Student: The target is a bacterial plasmid maintenance system killer protein: MIGGFRHKGLDEIHRTGKSRRIGAGHIRKCVRILQLLEAAEQPDDMNIAGFRLHGLQGNPKRWSVRVTGNYRITFGWLGENAWDVDLEDYH

The starting binder is a nanobody, numbered sequentially along its chain: QLQLVESGGGLVQAGGSMRLSCAASGTISGMMLGWHRQAPGKQRELVAKIYKTRTLYDDSVKGRFTISRDNTKNTVYLQMNSLKVEDTAVYYCAAWNISDDGDWYWGQGTQVTVSS

Folding the sequences together gives this model.
Amino acid sequence: MIGGFRHKGLDEIHRTGKSRRIGAGHIRKCVRILQLLEAAEQPDDMNIAGFRLHGLQGNPKRWSVRVTGNYRITFGWLGENAWDVDLEDYH
Amino acid sequence: QLQLVESGGGLVQAGGSMRLSCAASGTISGMMLGWHRQAPGKQRELVAKIYKTRTLYDDSVKGRFTISRDNTKNTVYLQMNSLKVEDTAVYYCAAWNISDDGDWYWGQGTQVTVSS
């Protein structure tokens, strides 16, 4: 389950389905990723076709899934929950 | 269109207990269910959520509040113990169908007031 967000726009999408902080072309994919992240019990459950799940270098450990273009949703993991869920522009 | 109706709110003394109920107009099986609250002048915040048998609580209520569900009655509950003045808020029931396009269904809220 999702325990918390870094990105206010993702938090708004999660609560309401919309956000002014996120481009309209990304909203539907962000919603879908958050839905699946809520159902996930471990990071590997996000290993879904088209998501390009991969681990990130660093401490604490984080994971990345692709939204569209250069945008990624990244998250940490503790117990059965995703934490510090963020929307990042990877260039 | 799922409709949610909260009940069980009211006035309670600090240290007391209260149980909130949320009746759904249809099946809640397979949905994520939660309780959120909004204090005056603050944003709505997550209190607790449940998906299948998994639960998650905000740190401010952990160990004091318990979310539960009865799928046969299409009802979700929030048992609130050891209530504090800071728990004073409007409490909203929420449901999210993970297989849908991501809309939350919201109740209209029930007022909880904790007096010292």
């Amino acid at each position: 389950m999702i325990g918390g967000f870094r990105h206010k726009g993702l938090d708004e999408i999660h609560r309401t389905g919309k956000s002014r902080r996120i481009g309209a072309g990304h909203i539907r994919k962000c919603v879908r990723i958050l839905q699946l992240l809520e159902a996930a019990e471990q990071p590997d459950d996000m290993n879904i076709a088209g998501f390009r799940l991969h681990g990130l270098q660093g401490n604490p450990k984080r994971w990345s899934v692709r939204v569209t273009g250069n945008y990624r949703i990244t998250f940490g993991w503790l117990g059965e929950n995703a934490w510090d869920v963020d929307l990042e522009d990877y260039h | 269109q799922l409709q949610l109706v909260e009940s069980g709110g009211g006035l309670v003394q600090a240290g007391g207990s209260m149980r909130l109920s949320c009746a759904a107009s249809g099946t809640i099986s397979g949905m994520m269910l939660g309780w959120h609250r909004q204090a005056p002048g603050k944003q709505r915040e997550l209190v607790a959520k449940i998906y299948k048998t998994r639960t998650l609580y905000d740190d401010s209520v952990k160990g004091r509040f318990t979310i539960s569900r009865d799928n046969t009655k299409n009802t979700v509950y929030l048992q609130m113990n050891s209530l504090k003045v800071e728990d004073t808020a409007v409490y909203y029931c929420a449901a999210w169908n993970i297989s849908d396009d991501g809309d939350w269904y919201w109740g209209q809220g029930t007022q909880v007031t904790v007096s010292s």

How does it sit?

Tutor: All structures and binding effects here come from computation, not measurement. The binder's Met32 in CDR1 and Lys49, Tyr51, Arg54 and Leu56 in CDR2 surround target Met1, with Lys49 and Arg54 forming salt bridges to target Glu38 and Glu41, respectively. In CDR3, Trp96 and Ile98 lie along the target helix bearing Gln35 and Ala39.

Student: Binder Leu56 touches target Met1, Gly3 and Asn81, and Trp96 touches target His14, Gln35 and Glu38. Do Leu56Thr and Trp96His leave the target bound more firmly?

Tutor: No, far less firmly in the prediction, with no reliable pose. Both side chains become smaller and more polar, which may sacrifice nonpolar packing.

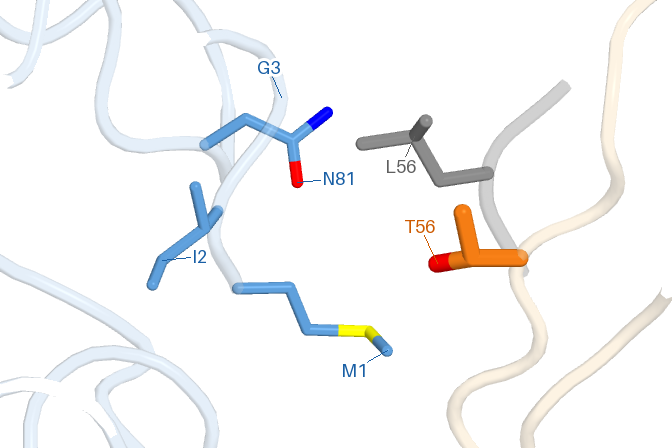
Leu56Thr is shown near target Met1, Gly3 and Asn81, with the old side chain gray, the new one orange and target residues blue. The close-ups each come from a single predicted structure, whose polar contacts are dashed; only those that persist from model to model count as bonds in the text.

Student: Does Leu56Phe strengthen or weaken the complex when paired with Asp103His, whose aspartate only grazes target Thr16?

Tutor: The pair is predicted to strengthen it, and this mutant becomes the parent. Phe56 keeps leucine's contacts and adds target Trp83, while His103 has no lasting contact. The ring's longer reach is the likelier cause.

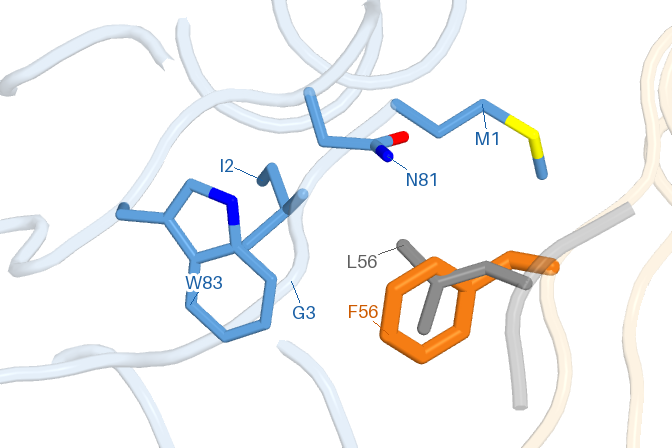
Leu56Phe is shown with target Met1, Gly3, Asn81 and Trp83.

Student: Binder Met32 rests on target Met1 and Glu38, and Trp104 on target His14. Do Met32Phe, Trp104Thr and the reversal Phe56Leu improve binding, or are they a liability?

Tutor: They're a large predicted liability, and no convincing pose emerges. Removing the rings at 56 and 104 may cost too much packing.

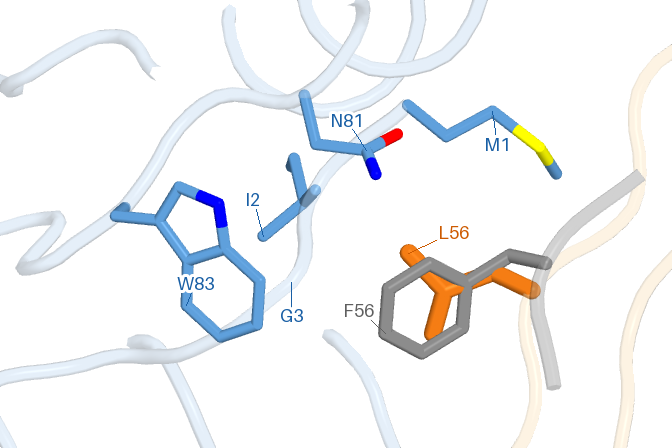
Phe56Leu is shown with target Gly3, Asn81 and Trp83.

Student: Binder Ile50 brushes target Met1, while Arg54 lies against target Met1 and Glu41 and hydrogen-bonds to the backbone of Ala39 and Ala40. Do Ile50Phe and Arg54Glu give a firmer hold?

Tutor: No, the computed hold is far weaker, with no dependable pose. Glutamate cannot donate those hydrogen bonds and is probably repelled by target Glu41 and Glu80.

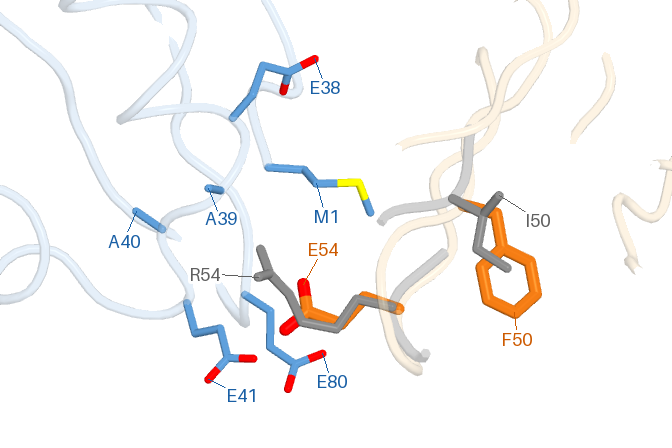
Arg54Glu and Ile50Phe are shown with target Met1, Glu41 and Glu80.

Student: Binder Asn97 grazes target Gln35, Ile98 meets target Ala39, and Trp104 meets target His14. Do Asn97Trp, Ile98Tyr and Trp104Tyr strengthen or weaken the complex?

Tutor: They do neither, as modelled, so the parent stays. Trp97 and Tyr98 only skim target Gln35, and Tyr104 shifts to target Gly17. The extra bulk seems to find little to grip.

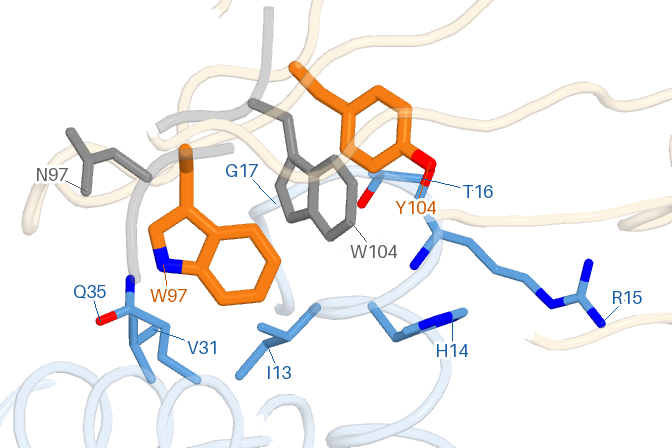
Trp104Tyr and Asn97Trp are shown with target His14, Gly17 and Gln35.

Student: Binder Phe56 covers target Met1, Gly3, Asn81 and Trp83, and Asp100 brushes target Gln35. Are Phe56Tyr and Asp100Pro an improvement or a liability?

Tutor: A large liability, by prediction. Tyr56 hydrogen-bonds to the target's Gly3 backbone and keeps Trp83 but loses Met1 and Asn81; Pro100 skims target Arg32 and Gln35. The hydroxyl may displace the ring, or proline may constrain CDR3.

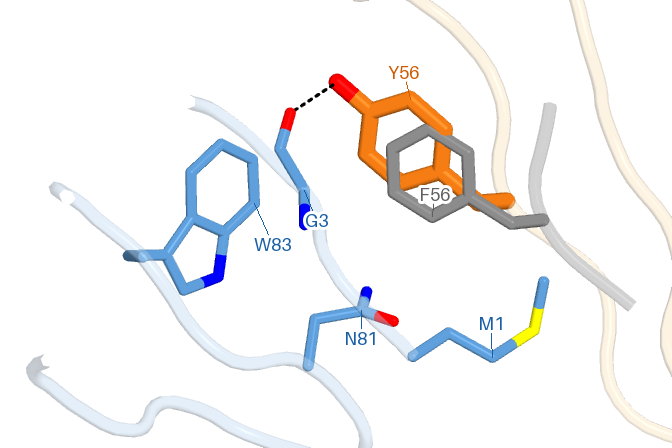
Phe56Tyr is shown with target Met1, Gly3, Asn81 and Trp83.

Student: Phe56Glu replaces that same ring, and Ile98Trp enlarges the residue on target Ala39. Is the target bound more firmly?

Tutor: No, it's expected to be bound far less firmly, and the pose is uncertain. A charge probably suits phenylalanine's site poorly, and tryptophan may crowd the helix.

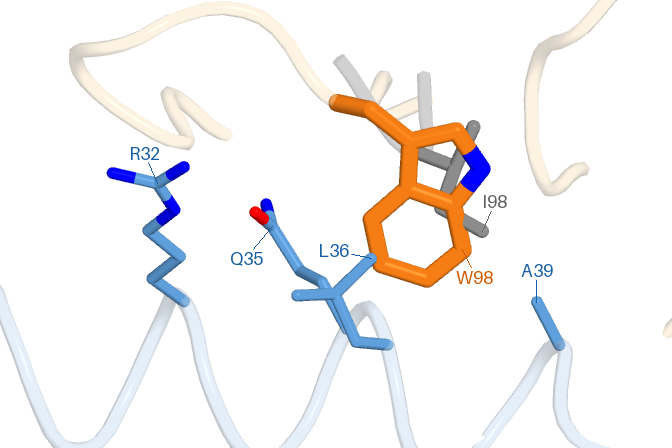
Ile98Trp is shown with target Arg32, Gln35, Leu36 and Ala39.

Student: Binder Asn97 hardly reaches target Gln35, and Asp101 has no regular partner. Do Asn97Asp and Asp101Glu strengthen or weaken the complex?

Tutor: Neither, in the prediction, so they aren't kept. Glu101 forms a salt bridge with target Arg28, and binder Trp96 gains target Leu34. These additions bring no clear benefit, perhaps partly because water competes for the charges.

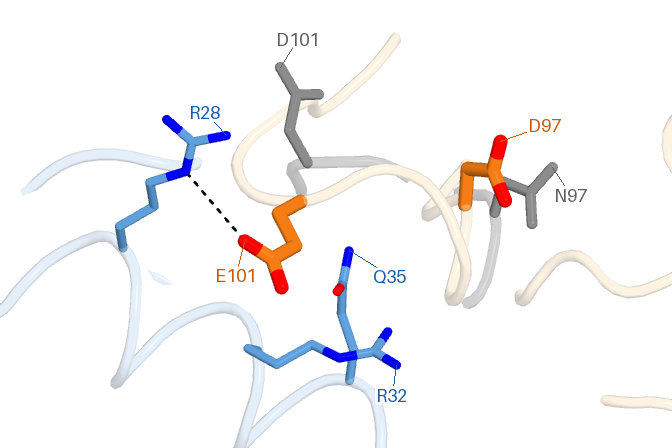
Asp101Glu and Asn97Asp are shown with target Arg28, Arg32 and Gln35.

Student: Binder Arg54 bonds to the target backbone beside Glu41, and Trp96 lies on target Gln35 and Glu38. Do Arg54Tyr and Trp96Tyr improve binding, or are they a liability?

Tutor: They're a severe computed liability, leaving no trustworthy pose. Losing the positive charge beside the target's glutamates is a plausible cause.

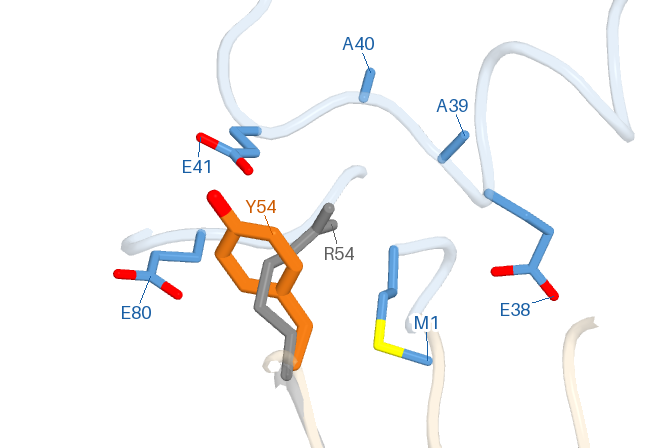
Arg54Tyr is laid onto the parent's pose near target Met1, Glu41 and Glu80.

Student: Trp96Asn and Asp100Tyr both replace residues beside target Gln35. Does this mutant hold more firmly than the parent?

Tutor: No, less firmly, as modelled. The Tyr100 backbone hydrogen-bonds to target Gln35, but Asn96 has no stable contact and binder Arg54 leaves target Met1. Asparagine is probably too small to stand in for the ring.

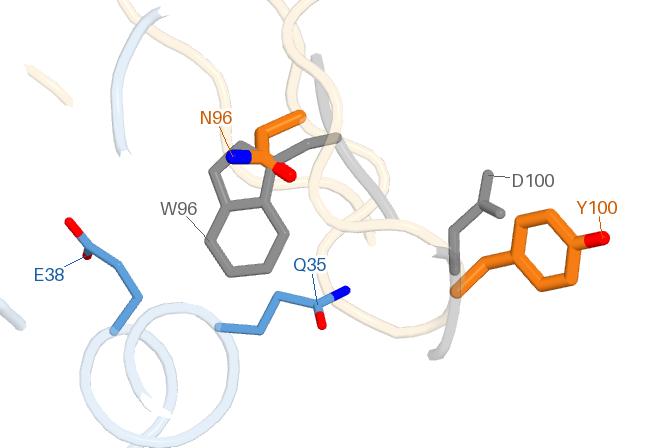
Trp96Asn and Asp100Tyr are shown with target Gln35 and Glu38.

Student: Binder Arg54 adjoins target Glu41, Asp101 is unengaged, and Trp104 touches target His14. Do Arg54Tyr, Asp101Glu and Trp104Phe strengthen or weaken the complex?

Tutor: They're predicted to weaken it greatly, with no settled pose. Suspicion again falls on tyrosine at 54, though it never appears alone.

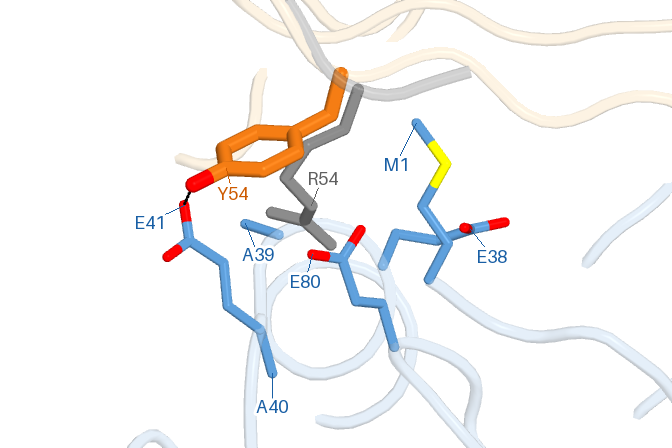
Arg54Tyr is shown with target Ala39, Ala40 and Glu41.

Student: Trp96Gln and Trp104Lys remove the rings lying on target Gln35, Glu38 and His14. Is that an improvement or a liability?

Tutor: A predicted liability. Gln96 only brushes target Gln35, and Lys104 skims target His14 and Arg15. Binder Ile98 also leaves target Ala39. The lost packing seems to outweigh a new hydrogen bond from the binder's Asp101 backbone to target Gln35.

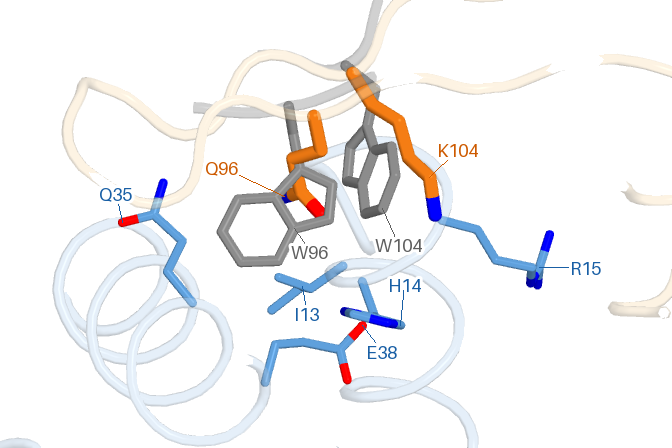
Trp104Lys and Trp96Gln are shown with target His14, Arg15, Gln35 and Glu38.

Student: Binder Tyr51 meets target Ala39, Gly102 grazes target Val31 and Gln35, and Trp104 meets target His14. I'm curious whether Tyr51Leu, Gly102Ser and Trp104His bind the target more firmly.

Tutor: No, less firmly, by computation. Leu51 keeps its contact, Ser102 hydrogen-bonds to target Gln35, and binder Trp96 gains target His14. However, His104 scarcely reaches that histidine, and binder Ile98 loses target Ala39. The polar bonds may not repay those losses.

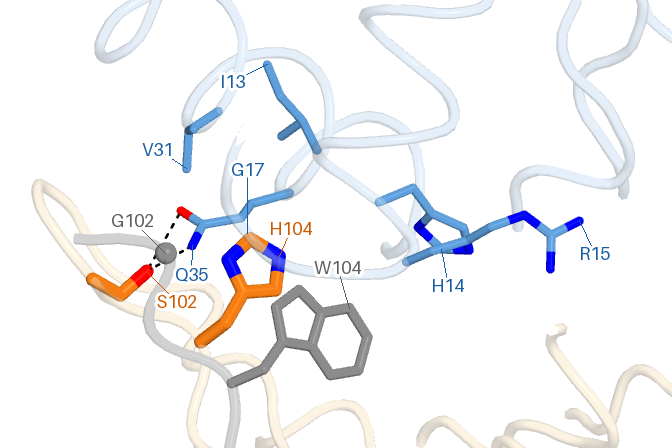
Trp104His and Gly102Ser are shown with target His14, Val31 and Gln35.

Student: Binder Met32 and Arg54 both touch target Met1, and Gly102 sits near target Val31. Do Met32His, Arg54Val and Gly102Leu strengthen or weaken the complex?

Tutor: They weaken the modelled complex sharply, and its pose is unresolved. Valine lacks arginine's reach and charge, though either accompanying substitution could also hurt.

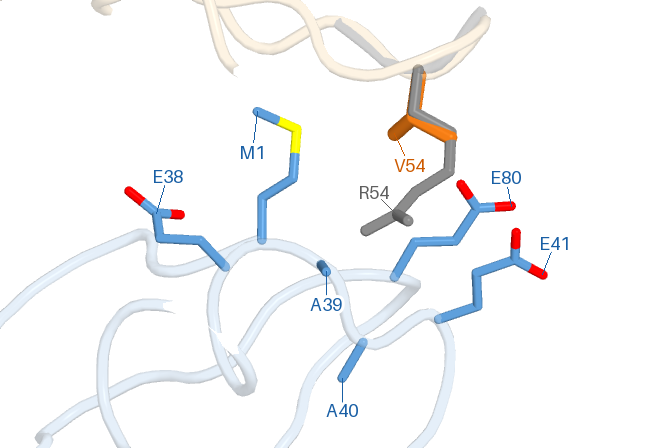
Arg54Val is laid onto the parent's pose near target Met1, Glu41 and Glu80.

Student: Met32Tyr changes the residue on target Met1 and Glu38, and Trp104Val the one on target His14. Do they improve binding, or are they a liability?

Tutor: They're expected to be a liability. Tyr32 keeps methionine's contacts and hydrogen-bonds to target Glu38, but Val104 merely grazes target Gln35 and binder Ile98 loses target Ala39. Shrinking 104 looks the likelier cause.

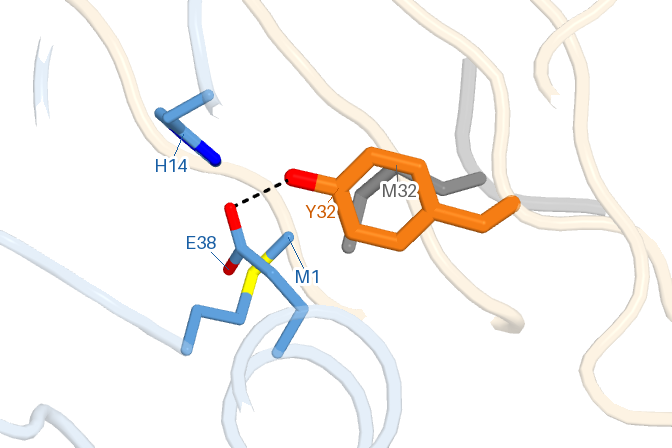
Met32Tyr is shown with target Met1, His14 and Glu38.

Student: Binder Lys52 has no lasting contact, while Phe56 spans target Met1, Gly3, Asn81 and Trp83. Do Lys52Arg and Phe56Leu give a firmer hold?

Tutor: No, the predicted hold is looser. Arg52 stays unengaged and Leu56 keeps only target Asn81, although binder Trp104 gains target Arg15. That suggests the phenylalanine ring matters.

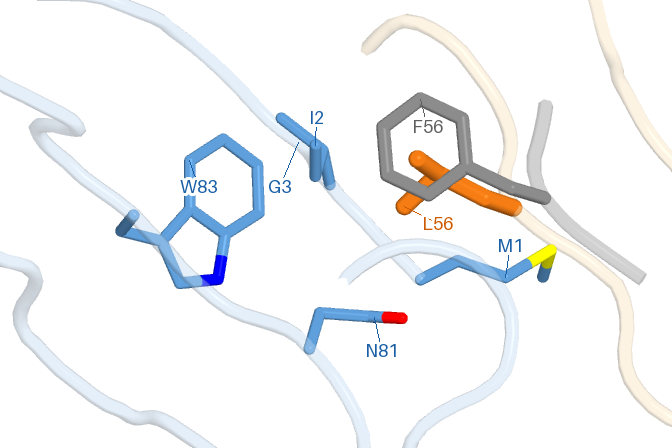
Phe56Leu is shown with target Met1, Gly3, Asn81 and Trp83.

Student: Binder Met32 touches target Met1 and Glu38, Arg54 bonds to the target's Ala39 and Ala40 backbone, and Trp96 covers target Gln35 and Glu38. Do Met32Phe, Arg54Lys and Trp96Phe strengthen or weaken the complex?

Tutor: They strengthen it in the prediction, making this mutant the parent. Both phenylalanines keep their predecessors' contacts, and Lys54 trades the backbone bonds for a salt bridge with target Glu41. The binder's framework His36 and Leu46 now meet target Arg15 and His14, respectively. A smaller ring at 96 may let the framework approach, but the credit can't be divided.

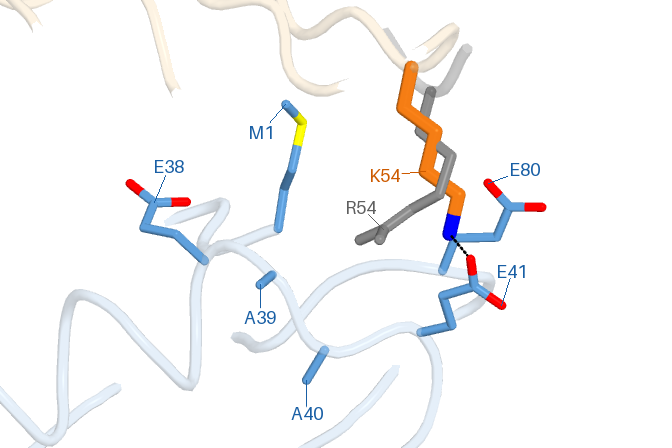
Arg54Lys is shown with target Met1, Glu41 and Glu80.

Student: Binder Lys54 now pairs with target Glu41, and Phe56 rests on target Gly3, Asn81 and Trp83. Are the reversals Lys54Arg and Phe56Leu an improvement or a liability?

Tutor: A computed liability. Arg54 regains its backbone bonds without the salt bridge, Leu56 loses target Trp83, and the new framework contacts disappear, as does binder Lys49's hydrogen bond to target His14. The whole binder may sit less snugly.

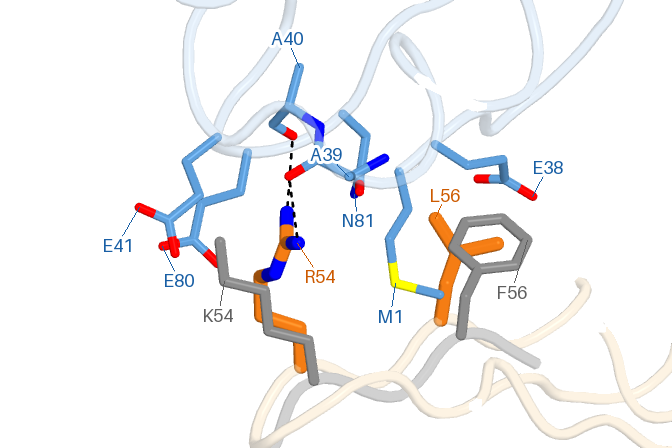
Lys54Arg and Phe56Leu are shown with target Met1, Glu41, Glu80 and Asn81.

Student: Binder Ile98 touches target Ala39 and bonds through its backbone to target Arg32, while Trp104 lies on target Gly17. Do Ile98Leu and Trp104Tyr leave the target bound more firmly?

Tutor: Yes, more firmly by prediction, and both are kept. Leu98 adds target Gln35 and Leu36, and Tyr104 adds target Ile13, Val31 and Gln35. Their shapes seem to fit this surface better without extra bulk.

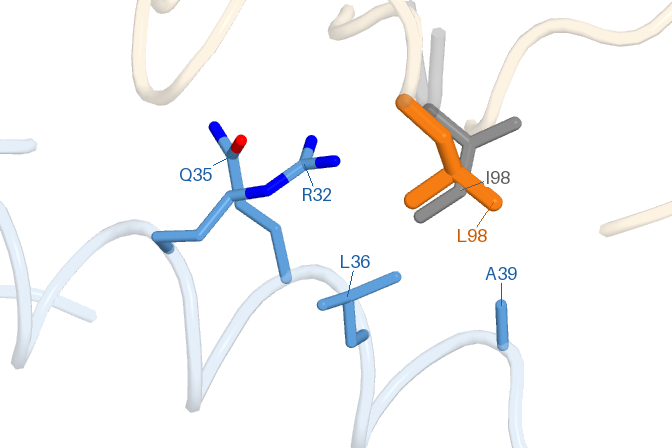
Ile98Leu is shown with target Arg32, Gln35, Leu36 and Ala39.

Student: Which design is best overall?

Tutor: That last mutant: QLQLVESGGGLVQAGGSMRLSCAASGTISGMFLGWHRQAPGKQRELVAKIYKTKTFYDDSVKGRFTISRDNTKNTVYLQMNSLKVEDTAVYYCAAFNLSDDGHYYWGQGTQVTVSS

It carries Met32Phe, Arg54Lys, Leu56Phe, Trp96Phe, Ile98Leu, Asp103His and Trp104Tyr. It is predicted to bind far better than the starting design, with moderate confidence in its interface.

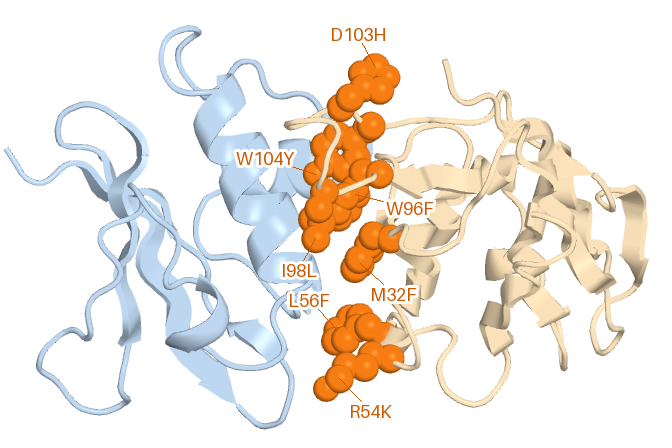
The final complex is shown with the target pale blue, the binder pale orange and side chains that differ from the start as orange spheres.

Student: What does this target want from a binder?

Tutor: Substitutions always come in groups here, so individual preferences are inferred. Around the target's N-terminus, the predictions favor binder Phe32 against Met1 and Phe56 against Gly3, Asn81 and Trp83. They favor positive charges facing the target's glutamates: the unchanged Lys49 pairs with Glu38, and Lys54 with Glu41 or, in the final design, Glu80. Along the target's helices, they favor closely fitting, largely nonpolar side chains at binder Phe96, Leu98 and Tyr104.

They disfavor mutants that remove the positive charge at 54, replace phenylalanine at 56, or put small or strongly polar residues at 96 or 104. An added hydrogen bond is not expected to make up for lost packing on this surface.